# Reshaping a nanobody interface with a Nitrospirota arginase

The surface that the nanobody covered on this Nitrospirota arginase combined an arginine-rich loop with a hydrophobic patch beside the two ends of the target chain. All structures and outcomes here were computed rather than measured, so every binding effect is a prediction.

Target sequence: MAIIFSIGVSADRTDRRQILPFESELRGYFRGLSSLKGILPTGLTDLDPYGDTRFEGERLLQLEQQVEGLLSILEPLYRQERLSAELEPPRVVGLERDPAGAPCGRAGALHFLTSLKDLSRQAREKNLPLLALGD

Starting nanobody: QVKLEESGGGLVQAGGSLRLSCAASGSTSSILLMGWFRQAPGKEREFVADIFWRRGSTYYADSVKGRFTIYRDNYKNTVYLQMNSLKPEDTAVYYCNAVSSSDGVRYWGQGTQVTVSS

Backbone model:
């Protein structure tokens, strides 16, 4: 079960060349992190994995701010050598390092957040919605 | 990792039909979507169609809507592209692709040539 972020005016009209998967394990990790750190990234934790969510206007700005907030907390946290098990992000299933070099674990979580920040910025600059599509 | 093998290309007269197939193997349990891009000589690779693996939702480039149909067989891990009312401008190498949720990577087939003669 995964969610796909993509820029476009509707679920049928997104740019399929540029998609960003969001794994359920990583979504669960962010939800657990909310409980432990008091961070409320509702744009990520409240997504419907069986439906579509539209980010534009104020909602898109809020998502960008939540992603930036997560990065500002997690980047220094992940520089620590030791973390409790609850603070360690999940590995991407089936790959320690893929042929294209996709990150996993701590690097994977930061890569996802950085990618989503960039995709959100692109949507805002193009004046187009960012959609989260459940599958 | 996912490996993709295309088949079904060939030479056809304008107005004709072809069906392309793409079989996925390897780590297929994580496939989010599969689809087709194409590239004509001297042009950039362009999107043709894709299908979300679990929902079955389909998306088409405007240039092929109404003429091409994408569908899947989950048991065979195979996607099909039915191409009807073919035109010379559909001549291209057609590339199957799949996006994997487990690594976020888009995998590509080696391509199959479709040539539409006048």
């Amino acid at each position: 079960m995964a969610i796909i972020f993509s820029i476009g005016v509707s679920a049928d009209r997104t740019d399929r060349r540029q998609i960003l998967p969001f794994e359920s394990e990583l979504r669960g990790y962010f939800r657990g992190l909310s409980s432990l750190k008091g961070i409320l990234p509702t744009g990520l934790t409240d997504l419907d994995p069986y439906g579509d969510t539209r980010f534009e206007g104020e909602r898109l700005l809020q998502l960008e701010q939540q992603v930036e907030g997560l990065l500002s907390i997690l980047e220094p946290l992940y520089r620590q050598e030791r973390l409790s098990a609850e603070l360690e992000p999940p590995r991407v299933v089936g790959l320690e390092r893929d042929p294209a070099g996709a990150p996993c674990g701590r690097a994977g979580a930061l890569h996802f957040l950085t990618s989503l920040k960039d995709l959100s910025r692109q949507a805002r600059e193009k004046n187009l919605p960012l959609l989260a599509l459940g599958d | 990792q996912v490996k993709l093998e295309e088949s079904g290309g060939g030479l056809v007269q304008a107005g004709g039909s072809l069906r392309l197939s793409c079989a996925a193997s390897g780590s297929t349990s994580s496939i989010l979507l599969m689809g087709w891009f194409r590239q004509a000589p001297g042009k950039e690779r362009e999107f043709v169609a894709d299908i979300f693996w679990r929902r079955g939702s389909t998306y088409y480039a405007d240039s092929v809507k109404g003429r091409f149909t994408i569908y899947r067989d989950n048991y065979k891990n195979t996607v099909y592209l039915q191409m009807n009312s073919l035109k010379p401008e559909d001549t291209a190498v057609y590339y199957c692709n799949a996006v994997s949720s487990s690594d976020g990577v888009r995998y590509w087939g080696q391509g199959t040539q479709v040539t539409v003669s006048s």

Residues are numbered sequentially along each chain, without an antibody numbering scheme. Initially, binder Leu32, Leu33, Phe52 and Val99 covered the patch formed by target Ile4, Ile19, Pro21 and Leu133. Binder Phe37, Phe47, Asp50 and Arg106 met target Arg16 and Arg17. Each round modified the baseline, meaning the best design so far.

## Round 1

It was through Phe52Tyr, Arg55His and Arg106Tyr that the binder was modified, and its predicted affinity fell sharply. Binder Phe52 had rested against target Ile4, Leu133 and Asp135, while binder Arg55 and Arg106 had hydrogen-bonded to target Asp135 and Arg16, respectively. The variant could not be placed reliably, leaving the responsible change unknown.

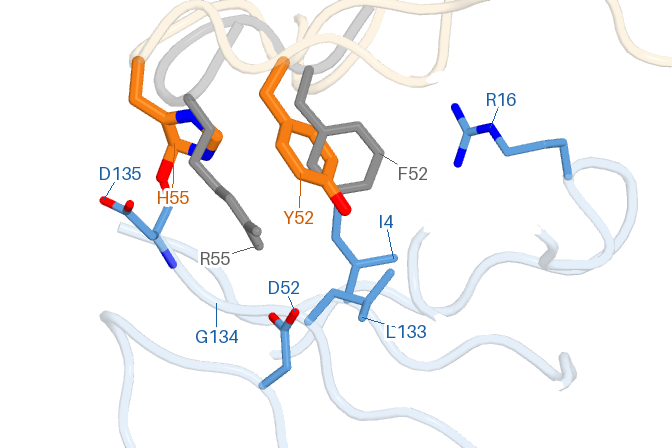
Phe52Tyr and Arg55His are shown near target Ile4, Leu133 and Asp135, with old side chains gray, new ones orange and target residues blue. Here and below, any dashes link polar atoms that lie close in one sampled model; the text follows the consensus of the predictions, so the two can differ.

## Round 2

Trp53Phe and Arg54Glu, both in CDR2, registered a large drop in predicted affinity. Binder Trp53 had only grazed target Asp135, and binder Arg54 had lain against target Met1. No dependable pose emerged, but a glutamate might have been repelled by the target's acidic, terminal Asp135.

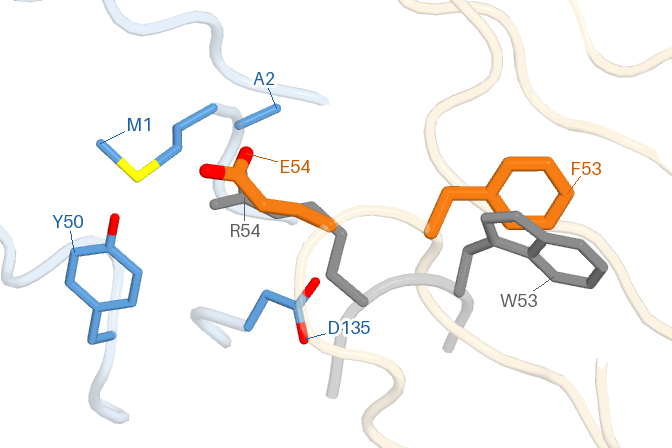
Arg54Glu and Trp53Phe are shown beside target Met1 and Asp135.

## Round 3

Predicted binding under Asp50Glu, Ser101Gly and Ser102Arg was severely impaired. Binder Asp50 had formed a salt bridge with target Arg16, binder Ser101 had hydrogen-bonded to target Glu23, and binder Ser102 had brushed target Val92 and Val93. Glycine removed a hydroxyl, and the longer glutamate may have misplaced the charge, although the new pose was uncertain.

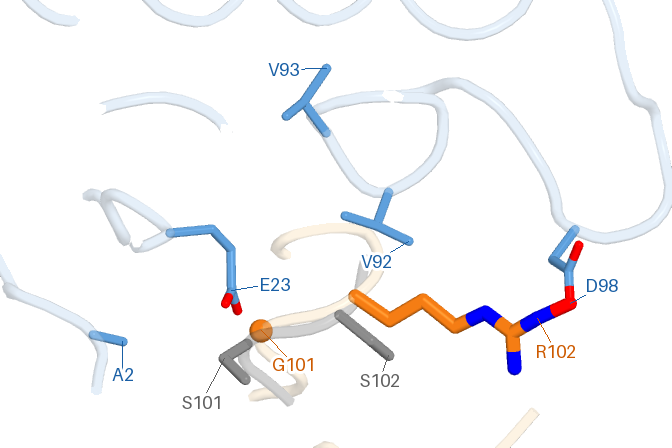
Ser102Arg and Ser101Gly appear with target Glu23, Val92 and Val93.

## Round 4

The model indicated that Asp50Glu and Phe52Leu weakened the interface. Both kept their general chemistry, an acid for target Arg16 and a hydrophobic group for target Ile4 and Leu133, yet no convincing pose resulted. Side-chain shape therefore seemed to matter at one or both CDR2 positions.

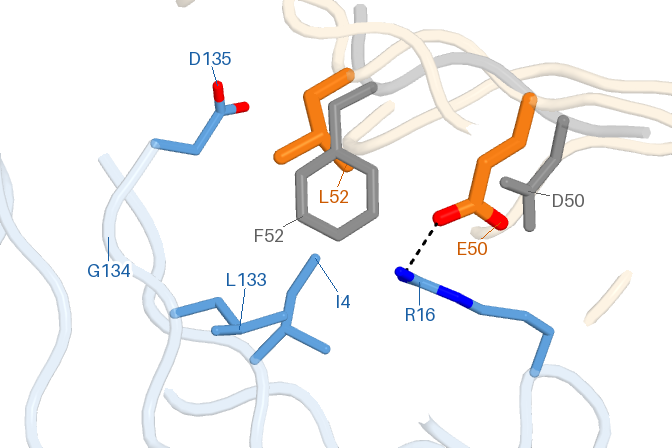
Phe52Leu and Asp50Glu appear with target Ile4, Arg16 and Leu133.

## Round 5

Leu33Val, Arg54Asn and Tyr59Lys left predicted target engagement comparable to the baseline. The shorter valine retreated from target Ile19, while binder Asn54 exchanged target Met1 for a backbone hydrogen bond to Asp135. Binder Lys59 retained packing against target Asp12 and Arg16 and bonded to the Thr14 backbone.

Losses elsewhere may have offset these gains: binder Phe52 and Arg55 stopped packing against target Asp135, and binder Asp62 lost its salt bridge to target Arg13. The changes were not kept.

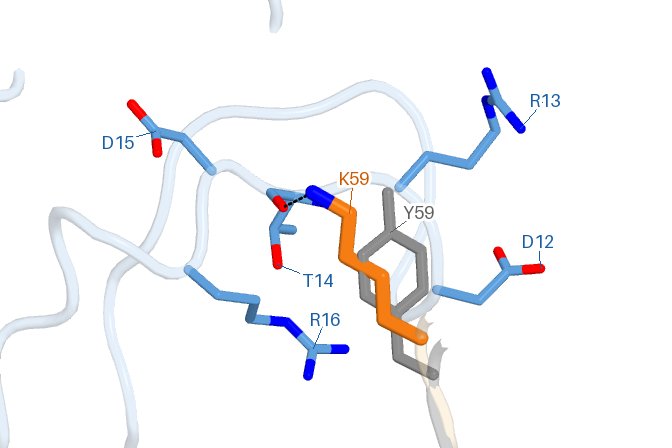
Tyr59Lys is shown along the target loop from Asp12 to Arg16.

## Round 6

With Asp50Asn, Arg54Trp and Tyr59Leu, the binder's predicted affinity fell steeply. Neutral asparagine could not preserve the salt bridge to target Arg16, a plausible cause. However, the binder's contacts with target Met1 and Asp12 also involved the changed residues, and no reliable pose separated the effects.

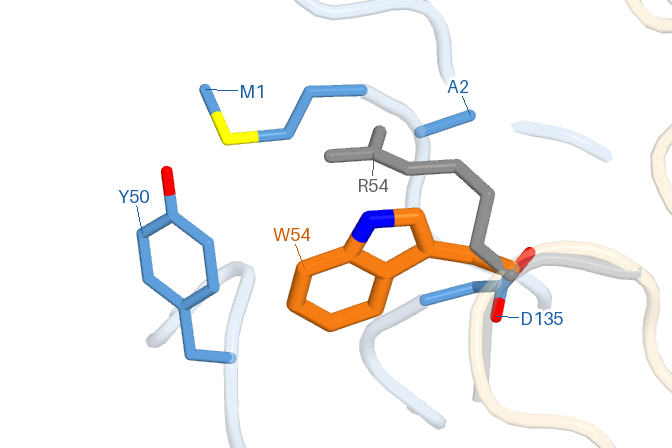
Arg54Trp, overlaid on the earlier design's pose, is shown near target Met1, Tyr50 and Asp135.

## Round 7

Phe52Tyr and Arg55Phe registered a large fall in predicted affinity, with no trustworthy pose. As in round 1, tyrosine added a hydroxyl to a ring that had faced nonpolar target Ile4 and Leu133, and the binder lost a positive charge beside target Asp135. Either could have been costly.

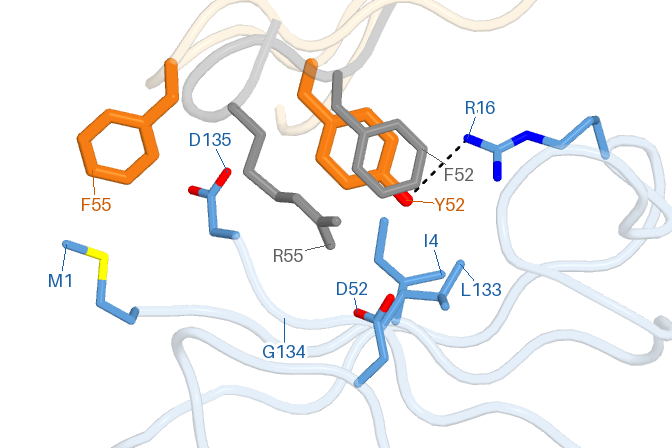
Phe52Tyr and Arg55Phe are drawn with target Ile4, Leu133 and Asp135.

## Round 8

Under Leu32Phe, Phe52Leu and Tyr107Met, predicted binding was impaired. Binder Leu32, in CDR1, had contacted target Pro21 and shared target Ile4 with binder Phe52, whereas binder Tyr107 had lacked a steady partner. Redistributing bulk over the hydrophobic patch may have spoiled the fit, but the variant's placement was unresolved.

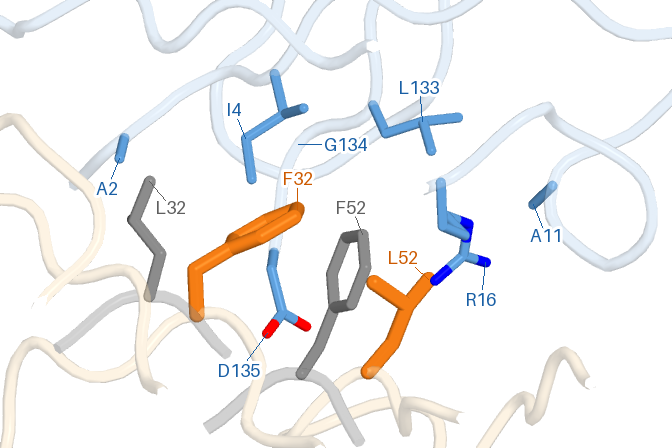
Leu32Phe and Phe52Leu are drawn with target Ala2, Ile4 and Leu133.

## Round 9

According to the model, Arg54Lys and Tyr59Thr left the interface about as strong as before. Binder Lys54 only skimmed target Met1 and Asp135. Binder Thr59 stayed against target Asp12 and Arg16, adding a hydrogen bond to the latter, and the backbones of binder Ser102 and target Val93 became hydrogen-bonded. The tyrosine ring thus appeared dispensable, although the starting design remained the baseline.

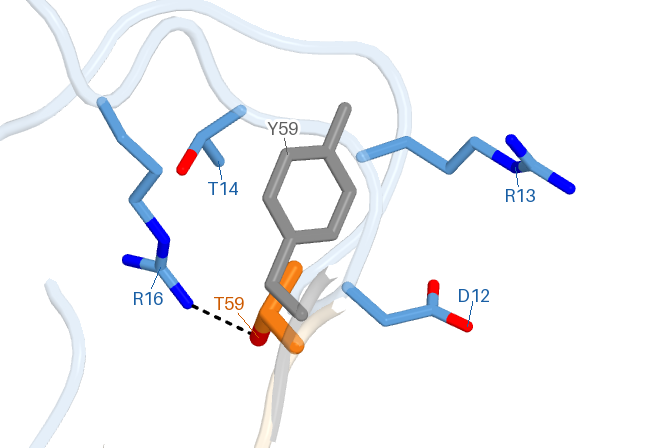
Tyr59Thr is shown beside target Asp12 and Arg16.

## Round 10

The effect of Tyr59Ala, Ser102Arg and Val105Asp was improved predicted engagement relative to the baseline. In CDR3, binder Arg102 packed against target Val93, which serine had merely brushed. Binder Ala59 kept contact with target Asp12 but lost Arg16, binder position 105 still had no steady partner, and binder Ser101 lost its hydrogen bond to target Glu23.

Arginine's reach and charge may have suited this acidic neighborhood, which would implicate its companion changes in round 3, but it was never tested alone. All three changes were carried forward.

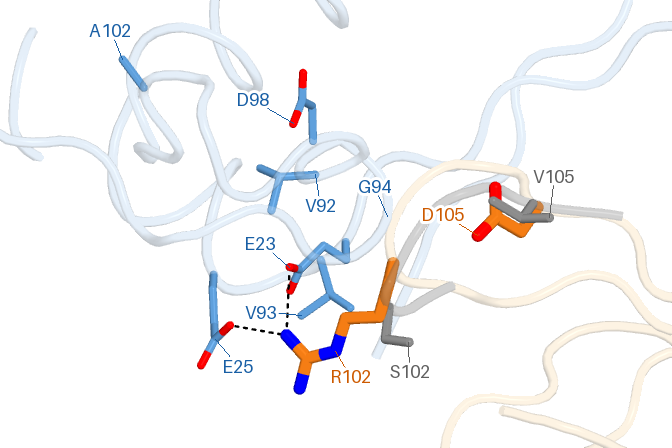
Ser102Arg and Val105Asp appear with target Glu23, Val93 and Asp98.

## Round 11

The binder was modified through Leu32Ala, Leu33Ala and Asp103Ser, and its predicted affinity rose. Binder Ala32 kept target Pro21 but released Ala2 and Ile4, while binder position 33 remained in faint contact with target Ile19. Whereas binder Asp103 had rested on target Gly94, the serine's backbone hydrogen-bonded to target His111. Binder Ser101 also regained its bond to target Glu23.

Smaller CDR1 side chains and a less acidic CDR3 may have let the loops settle more favorably. All three changes entered the baseline.

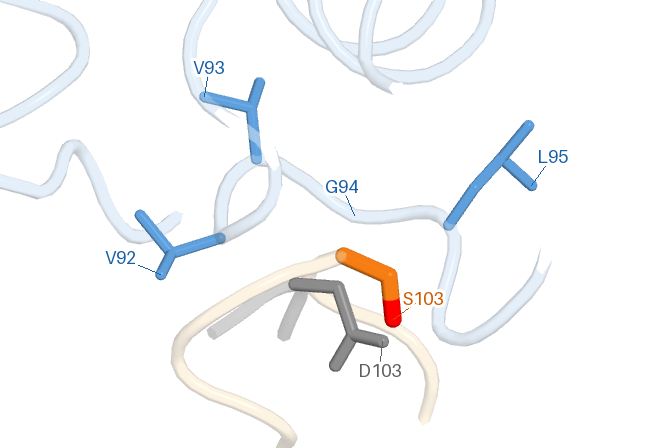
Asp103Ser is shown near target Val92, Val93, Gly94 and Leu95.

## Round 12

Phe52Asp and Ser103Glu sent predicted affinity far down, and no credible pose remained. Binder Phe52 had packed against target Ile4, Arg16 and Leu133, a largely nonpolar setting probably ill suited to a small carboxylate. Glutamate also restored an acid where the binder's backbone had bonded to target His111.

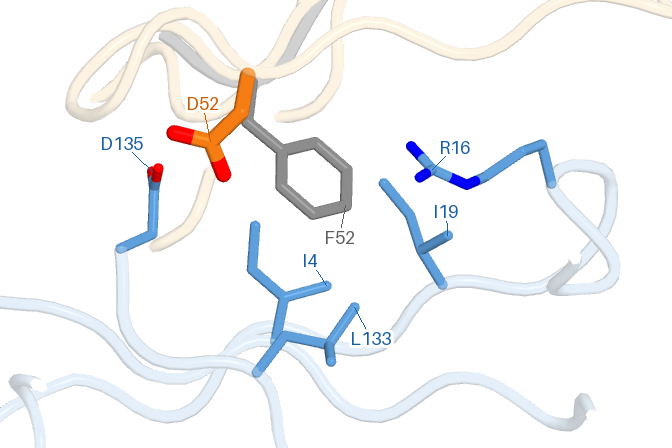
Phe52Asp, overlaid on the earlier design's pose, appears among target Ile4, Arg16 and Leu133.

## Round 13

Predicted binding under Ser100Asn and Tyr107Phe was improved. Binder Ser100 had only grazed target Pro21; asparagine extended that light contact to target Asp98, Ala100 and Ala102. Binder Phe107 just reached target Ala100, where tyrosine had made no steady contact.

These touches hardly explained the gain, which may have been indirect. Binder Ser27 now packed against target Pro99. Binder Arg55 traded a salt bridge with target Asp52 and a hydrogen bond to target Gly134 for bonds to the backbone of target Pro49 and Tyr50. Both changes were kept.

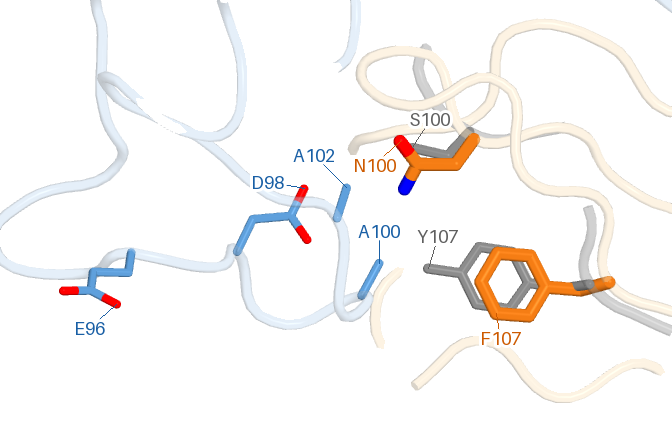
Ser100Asn and Tyr107Phe are drawn with target Asp98, Ala100 and Ala102.

## Round 14

The model indicated that Ser30Asn, Val99Tyr and Arg106Glu greatly weakened the interface. Binder Ser30 had hydrogen-bonded to target Asp98, binder Val99 had fitted against target Ile19 and Pro21, and binder Arg106 had bonded to the backbone of target Arg16 and Arg17. Glutamate could not replace arginine as a hydrogen-bond donor, and tyrosine may have crowded the patch, although no secure pose confirmed either explanation.

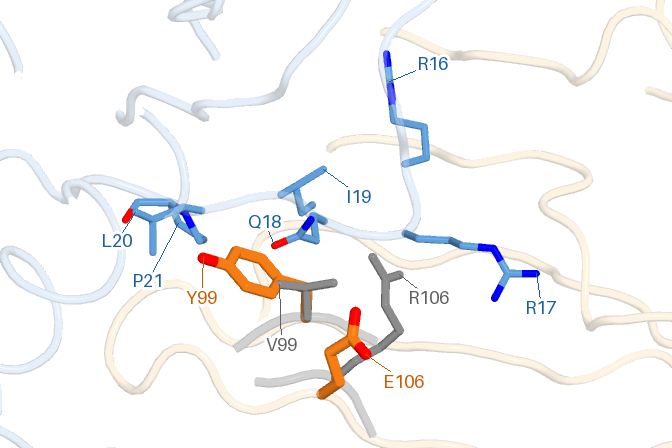
Arg106Glu and Val99Tyr, overlaid on the earlier design's pose, appear along target Arg16 to Pro21.

## Round 15

The effect of Asn100Arg, Ser103Ala and Asp105Pro was reduced predicted engagement relative to the baseline. Binder Arg100 gained a salt bridge to target Asp98, as did binder Arg54 and Arg55 to target Asp135 and Asp52. However, binder Ala103 lost the backbone bond to target His111, binder Pro105 lost a faint touch there, and binder Gln1 and Ser27 lost their bonds to target Pro99. The added salt bridges apparently did not compensate.

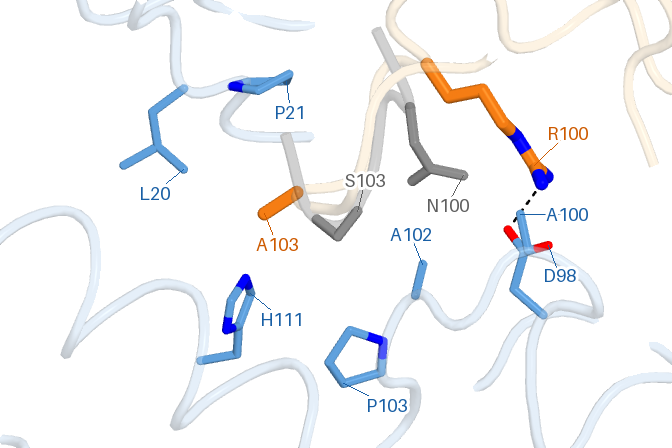
Ser103Ala and Asn100Arg are shown with target Asp98, Ala102 and His111.

## Round 16

When the binder was modified through Asp50Thr, Ala59Gly and Arg106Ile, its predicted affinity fell sharply. Binder Ala59 had only brushed target Arg16, but the other changes removed the side chains that formed its salt bridge and held its backbone. That double loss was a likely cause, although the variant could not be positioned with confidence.

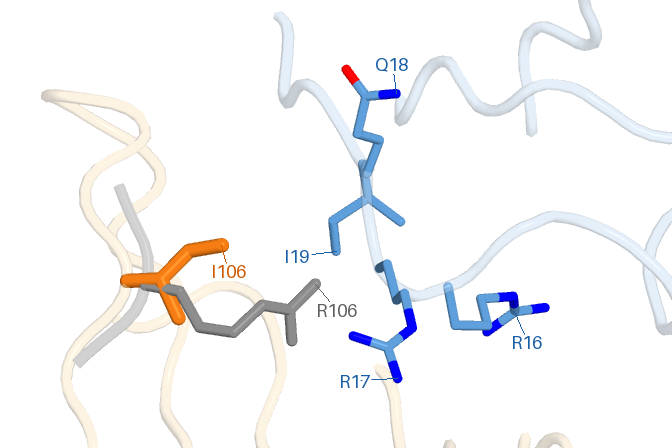
Arg106Ile, overlaid on the earlier design's pose, appears beside target Arg16 and Arg17.

## The resulting design

The best design came from round 13 and carried Leu32Ala, Leu33Ala, Tyr59Ala, Ser100Asn, Ser102Arg, Asp103Ser, Val105Asp and Tyr107Phe. Its predicted binding was far better than that of the starting nanobody, and its interface was modelled with confidence.

Final nanobody: QVKLEESGGGLVQAGGSLRLSCAASGSTSSIAAMGWFRQAPGKEREFVADIFWRRGSTAYADSVKGRFTIYRDNYKNTVYLQMNSLKPEDTAVYYCNAVNSRSGDRFWGQGTQVTVSS

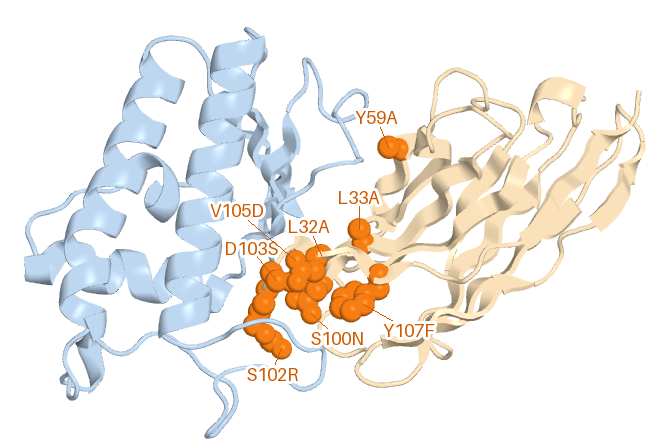
The whole final complex is shown with the target pale blue, the binder pale orange and side chains that differ from the start as orange spheres.

## What this target wants from a binder

The predictions favored surrounding target Arg16 and Arg17 with a short acid at binder position 50, an arginine donor at 106 and aromatic rings at 37 and 47. On the hydrophobic patch they favored binder Phe52 and a compact Val99, with binder Arg55 beside the target's acidic terminus. Every variant that altered binder Asp50, Phe52, Arg55 or Arg106 fared worse, although none isolated a single change.

Predicted gains accompanied small side chains at binder positions 32, 33 and 59 and a remodelled CDR3 that included Asn100 and Phe107. There, binder Ser101 bonded to target Glu23, binder Arg102 ultimately paired with target Glu23 and Asp98, and the backbone of binder Ser103 reached target His111.

The predictions argued against combinations that added bulk over the hydrophobic patch, put acids at binder positions 52, 54, 103 or 106, or gained salt bridges at the expense of hydrogen bonds to target Pro99 and His111.